Q: What chemical problem does this site on the Bacteroidota type IV secretion protein Rhs pose for a nanobody?

A: Its strands and loops mix charged side chains with aromatic and aliphatic ones. A binder has to cover the oily patches without burying charges unpaired.

Q: Here are the sequences, each numbered sequentially along its chain, the nanobody included.

Target: MKATKYILIVLAIASLNSGIAAQNSRTERKIRSIVVTQEKYDMLVTRKYKESEQYFDNRGNLVEDITYKQGKISKHFKYQYDADNNKIREEEYDPAGRLIEYSEYKYENGLRVEKNVYDPNKKLKSRKIYQYTEY

Starting nanobody: QVQLVESGGGLVQPRGSLRLSCAASGFTSDLDSMSWYRQAPGKEREMVSTIFIGSGATNYSDSVKGRFTISRDNAKNTVYLHMNSLKPEDTAVYYCNARGFAGRPWGQGTQVTVSS

Predicted complex (target, then binder):
């Protein structure tokens, strides 16, 4: 029976905001990144492998996601959001850090109306159009 | 159109546990994230937890960190909220919400009551 032990290492950046009076300022902690490292134990050696890296903006939106398999990048995505926290751009990168595809999203009155997928040379590969009927 | 149905609410004693489910149906292929919100009587609806569909990343409000866990099953049509160490302050109607597609559809809600 094999037991795999996990040690979760969370890199958190905490900021203390000093307002007009430091004793009255509210401390808000927002996680800017999460790095998950897996340690595997066998009979003679401990090995450390990064499993994932996740980065967030100050509004809590996921802006970058990296997943590793066997120490190598498996998935790598970046995201951008508008002021209303709608995702407006998604980028996919290969393990070497080169852009392989990106998407742009358009919204009208808070509703997604278009999704456009491009190759790295900005050539449109596909477009999805959303149409709505309101009462 | 995405339809969301919550279930699993009920009456529970303090320090108890409960699992809520949110079943999503309809055009789910374009969802960016699914979230749990809650609203207690006389209070504004507040975010509890979010799971980002593509990445599996999760985020929690400070009031529930370490006590609640959001997860998604392999079919990717159901999201769960595992609630542990429940407190009377957790009493609320819990709502599931989706983002990315046509607006931000909401479920009808499921009542969670933690006895005092």
């Amino acid at each position: 029976m094999k037991a795999t032990k996990y040690i979760l290492i969370v890199l958190a950046i905490a900021s203390l905001n000093s307002g007009i009076a430091a004793q009255n300022s509210r401390t808000e902690r927002k996680i800017r990144s999460i790095v998950v490292t897996q340690e595997k134990y066998d009979m003679l050696v401990t090995r450390k492998y990064k499993e994932s890296e996740q980065y967030f903006d100050n509004r809590g939106n996921l802006v970058e996601d990296i997943t590793y398999k066997q120490g190598k990048i498996s998935k790598h995505f970046k995201y951008q959001y508008d002021a209303d926290n709608n995702k407006i751009r998604e980028e996919e990168y290969d393990p070497a850090g080169r852009l392989i595809e990106y998407s742009e999203y358009k919204y009208e009155n808070g509703l997604r109306v278009e999704k456009n997928v491009y190759d790295p040379n900005k050539k449109l590969k596909s477009r999805k159009i959303y149409q709505y009927t309101e009462y | 159109q995405v339809q969301l149905v919550e279930s699993g609410g009920g009456l529970v004693q303090p320090r108890g546990s409960l699992r809520l489910s949110c079943a999503a149906s309809g055009f789910t292929s374009d969802l960016d994230s699914m979230s749990w919100y809650r609203q207690a009587p006389g209070k504004e609806r507040e975010m509890v937890s979010t799971i980002f569909i593509g990445s599996g990343a999760t985020n929690y409000s400070d009031s529930v960190k370490g006590r609640f866990t959001i997860s998604r099953d392999n079919a990717k049509n159901t999201v769960y909220l595992h609630m542990n160490s429940l407190k009377p302050e957790d009493t609320a109607v819990y709502y599931c919400n989706a983002r990315g597609f046509a607006g931000r559809p909401w479920g009808q809600g499921t009542q969670v009551t933690v006895s005092s």

What are the comparisons based on?

A: Every structure and outcome here is computed, and none is measured.

Q: With the starting nanobody as the current lead, what does S29->A + D30->T do?

A: In the binder's CDR1, S29 grazes target K128. D30 forms a salt bridge with K128, hydrogen-bonds to Y130, packs against both, and bonds through its backbone to R112. Computed binding goes down sharply, and no reliable pose emerges. Losing the salt bridge is a plausible cause, though the replacements cannot be separated.

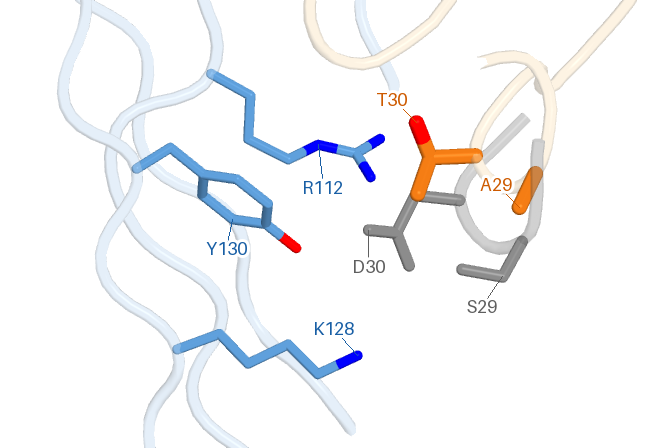
S29->A + D30->T near target R112, K128 and Y130, with old side chains gray, new ones orange and target residues blue. Each close-up shows one of several predicted models, with close polar atoms joined by dashes; the description keeps to bonds found in a majority of the models.

Q: What about A57->R?

A: A57, in CDR2, rests against target Q54 and L62. The mutant comes out behind in the prediction, its placement uncertain. A long, charged arginine probably fits poorly where a methyl group meets leucine.

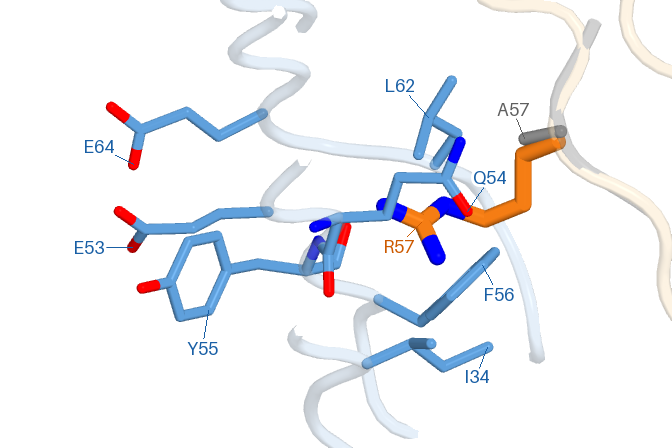
A57->R overlaid on the earlier pose, near target Q54, F56 and L62.

Q: And D30->L?

A: This replaces only the aspartate that meets target K128 and Y130. Computed binding goes down steeply, without a dependable pose. Leucine is similar in size but offers neither charge nor side-chain hydrogen bonds, suggesting that packing is not enough here.

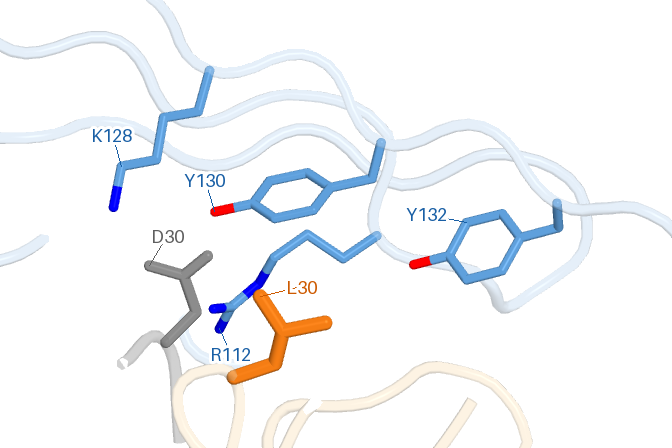
D30->L beside target R112, K128, Y130 and Y132.

Q: How does D30->H compare?

A: The same contacts with target K128 and Y130 are at stake. This mutant comes out behind in the prediction, with no trustworthy pose. Histidine can hydrogen-bond, but presumably cannot stand in for a negative charge beside lysine.

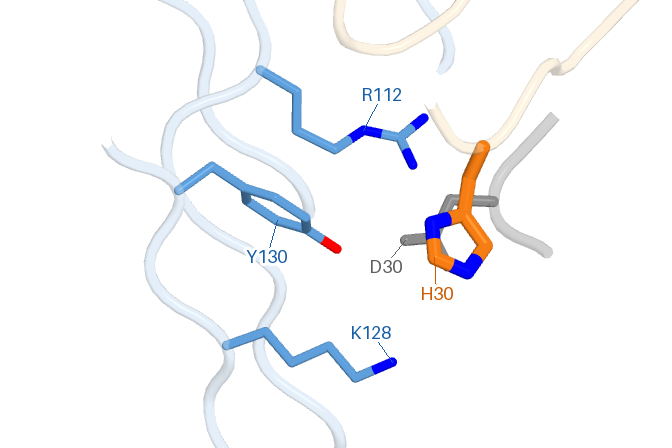
D30->H beside target R112, K128 and Y130.

Q: What happens with S55->N?

A: S55, in CDR2, lies against target D65. Computed binding goes down a long way, and the docking becomes uncertain. The larger amide may crowd a spot that fits serine.

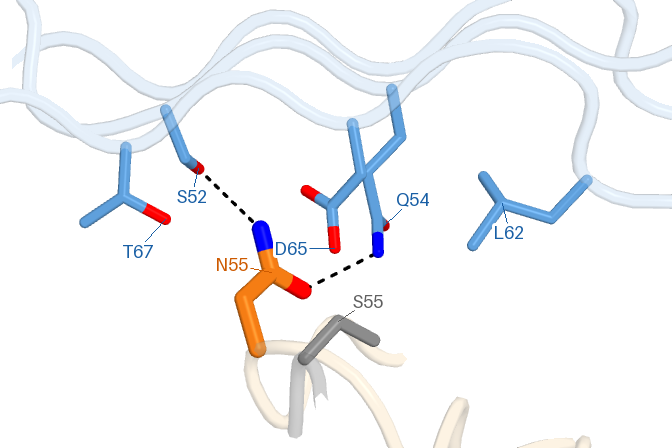
S55->N near target Q54, L62 and D65.

Q: And A102->G?

A: A102, in CDR3, packs against target Y132. The mutant comes out ahead in the prediction and becomes the current lead. G102 only brushes target L111 and Y132, and binder N59 loses its hydrogen bond to the backbone of target G60. These contacts don't explain the gain; glycine may let the loop settle more comfortably.

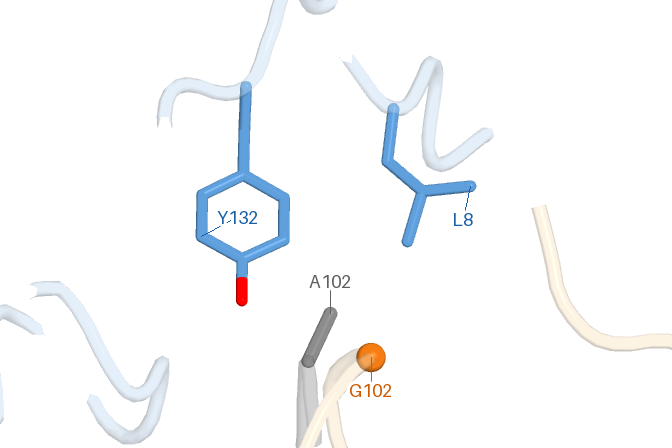
A102->G with target L8 and Y132.

Q: With G102 carried forward, what does F52->L do?

A: F52, in CDR2, covers target N61 and L62. Computed binding goes down heavily, leaving no convincing pose. Leucine remains hydrophobic, so the ring's breadth and flatness probably matter.

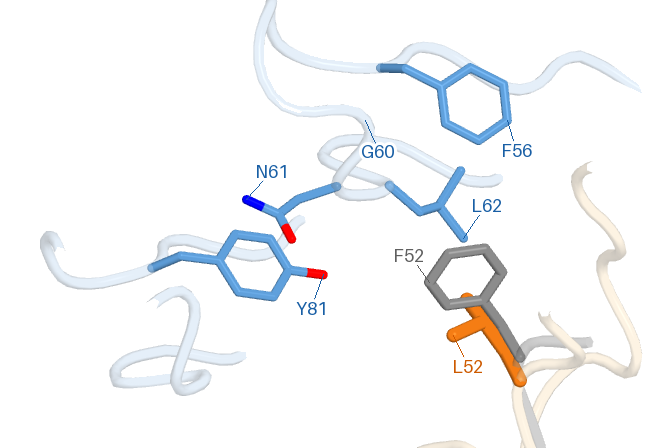
F52->L near target F56, N61 and L62.

Q: What of D32->G?

A: D32, in CDR1, makes salt bridges with target K87 and R112. The prediction puts this mutant far behind, with its position unresolved. Glycine likely leaves those positive charges without a partner, and may also loosen the loop.

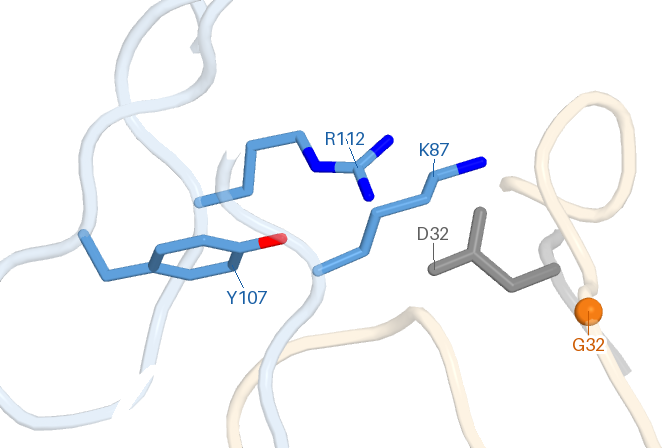
D32->G beside target K87, Y107 and R112.

Q: How does F52->I + F101->W fare?

A: F52 meets target N61 and L62, while F101, in CDR3, lies against target Y130 and Y132. Computed binding goes down sharply, and no reliable pose is found. Losing the ring at 52 could be enough, as with leucine, so tryptophan's own effect is unknown.

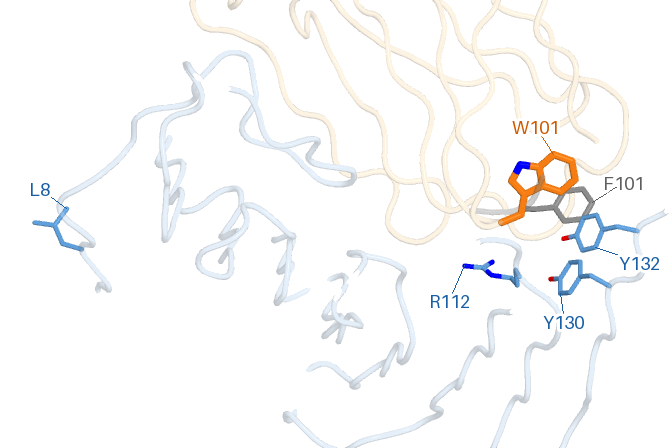
F101->W, from F52->I + F101->W, near target R112, Y130 and Y132.

Q: And S55->Y + F101->L?

A: S55 touches target D65, and F101 touches Y130 and Y132. The pair comes out behind in the prediction. The binder shifts, putting Y55 against target K75 and F77, while L101 packs on Y130 and makes a backbone-to-backbone hydrogen bond with R112. Elsewhere, binder N59 regains its bond to G60, binder D62 meets E28, and the binder's G100 backbone bonds to R112. The added contacts don't explain the loss. Tyrosine may be too bulky for serine's place, but neither replacement is isolated.

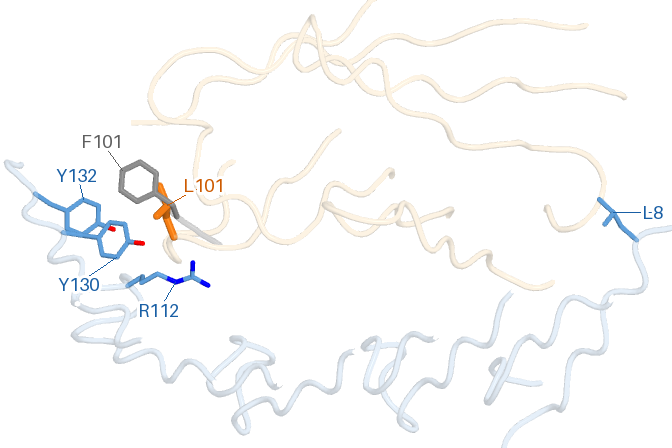
F101->L, from S55->Y + F101->L, near target R112, Y130 and Y132.

Q: What does F101->E + R104->N do?

A: F101 rests on target Y130 and Y132. R104, also in CDR3, hydrogen-bonds to target N86 and the backbone of D84. Computed binding goes up substantially, making this the current lead. In a shifted pose, E101 still packs against Y130 and N104 keeps a bond to N86. Binder Q1 now packs against and hydrogen-bonds to target Y135, and binder N59 bonds to the G60 backbone again. Adding an acid and removing a base may suit this lysine- and arginine-bearing surface, though neither replacement can take the credit alone.

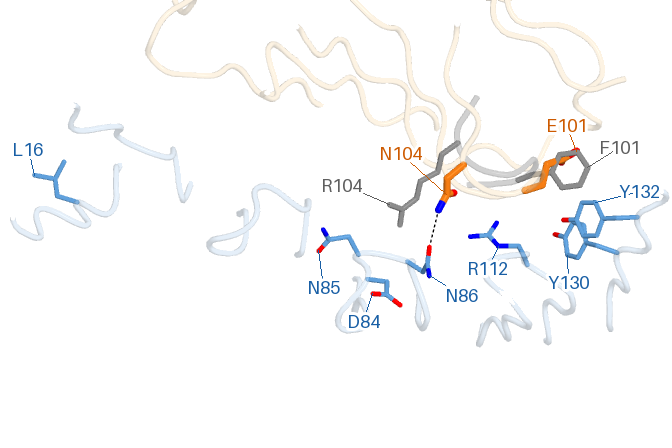
F101->E + R104->N near target D84, N86, R112, Y130 and Y132.

Q: On that background, what about D30->W?

A: D30 still engages target R112, K128 and Y130. The mutant comes out far behind in the prediction. W30 finds no consistent contact, binder Q1 loses Y135, and binder D32 stops packing against K87. Like the other replacements here, tryptophan removes the negative charge, and its bulk may disturb the wider fit.

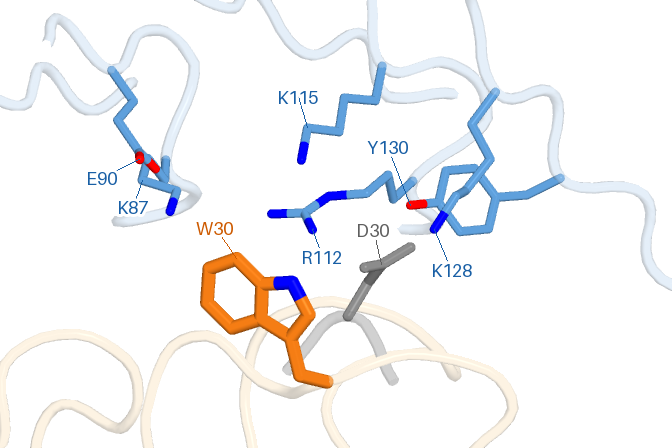
D30->W near target K87, R112, K128 and Y130.

Q: And F52->P + N104->D?

A: F52 now covers target F56 as well as N61 and L62, and N104 bonds to target N86. Computed binding goes down steeply, with no credible pose. Proline removes the ring and may distort the backbone, while aspartate might be repelled by target D84. Either could be responsible.

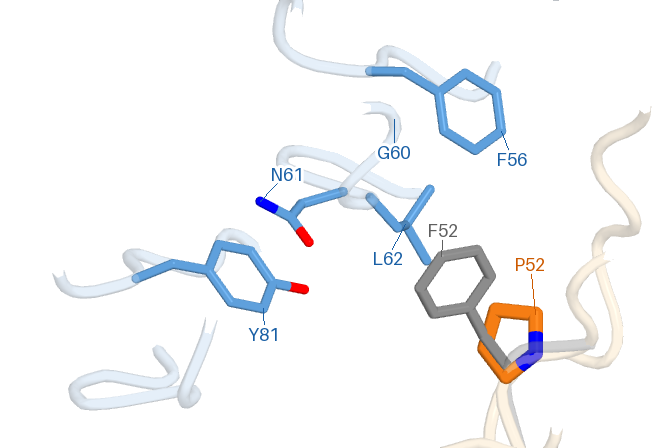
F52->P, from F52->P + N104->D, overlaid on the earlier pose near target F56, N61 and L62.

Q: What happens with G100->F?

A: G100, in CDR3, makes only glancing contact with target Y107 and R112. The prediction leaves this mutant far behind and its docking in doubt. There may be no room for a ring, or the loop may need glycine's flexibility.

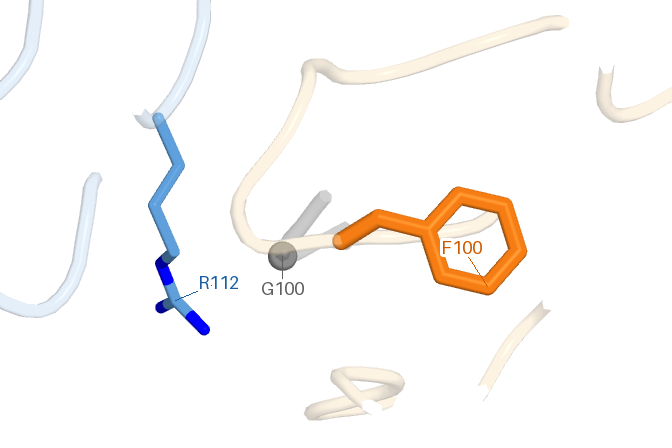
G100->F overlaid on the earlier pose beside target R112.

Q: And D32->Y?

A: D32 packs against target K87 and forms salt bridges with it and R112. Computed binding goes down greatly, without a dependable pose. Since both tiny glycine and bulky tyrosine lose ground, the missing charge is the likeliest common cause.

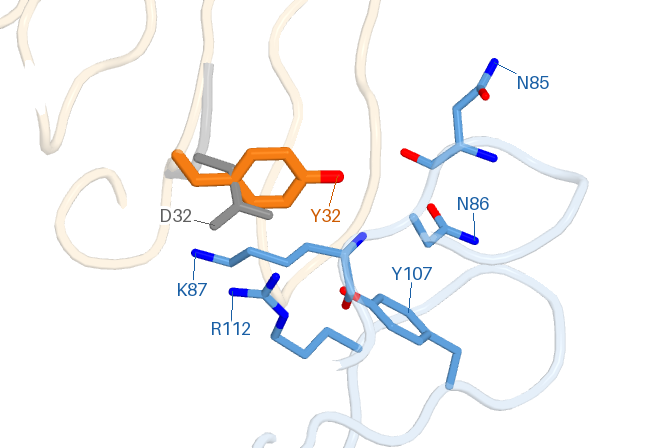
D32->Y overlaid on the earlier pose near target K87, Y107 and R112.

Q: Which design is best overall?

A: The one carrying F101->E + A102->G + R104->N. It comes out far ahead of the start in the prediction, with moderate confidence in its interface.

Final nanobody: QVQLVESGGGLVQPRGSLRLSCAASGFTSDLDSMSWYRQAPGKEREMVSTIFIGSGATNYSDSVKGRFTISRDNAKNTVYLHMNSLKPEDTAVYYCNARGEGGNPWGQGTQVTVSS

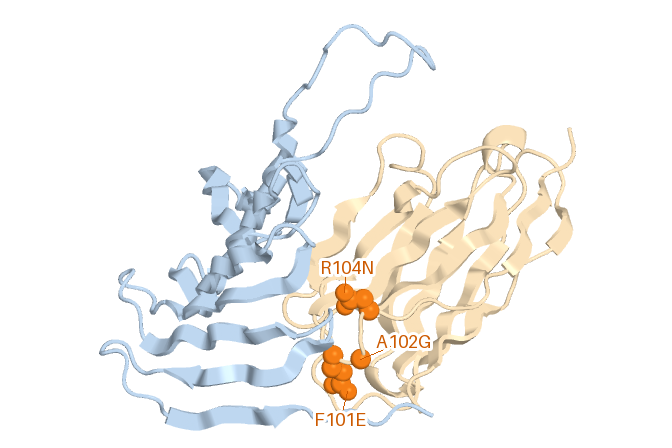
The final complex, with the target pale blue, the binder pale orange and side chains that differ from the start as orange spheres.

Q: So what does this target want from a binder?

A: The predictions favor aspartates at binder positions 30 and 32, facing target K128 and Y130, and K87 and R112, respectively. In CDR2 they favor phenylalanine at 52 over target F56, N61 and L62, flanked by small residues at 55 and 57.

In CDR3 they favor glycines at 100 and 102, the latter now bonding through its backbone to target Y132, and E101 with N104, supported only as a pair. Binder Q1, N59, D62 and R99 also make contacts, R99 with target D84, N85 and N86, but are never varied.

The predictions argue against neutralizing either CDR1 aspartate, giving up the ring at 52, or adding bulk at 55, 57 or 100.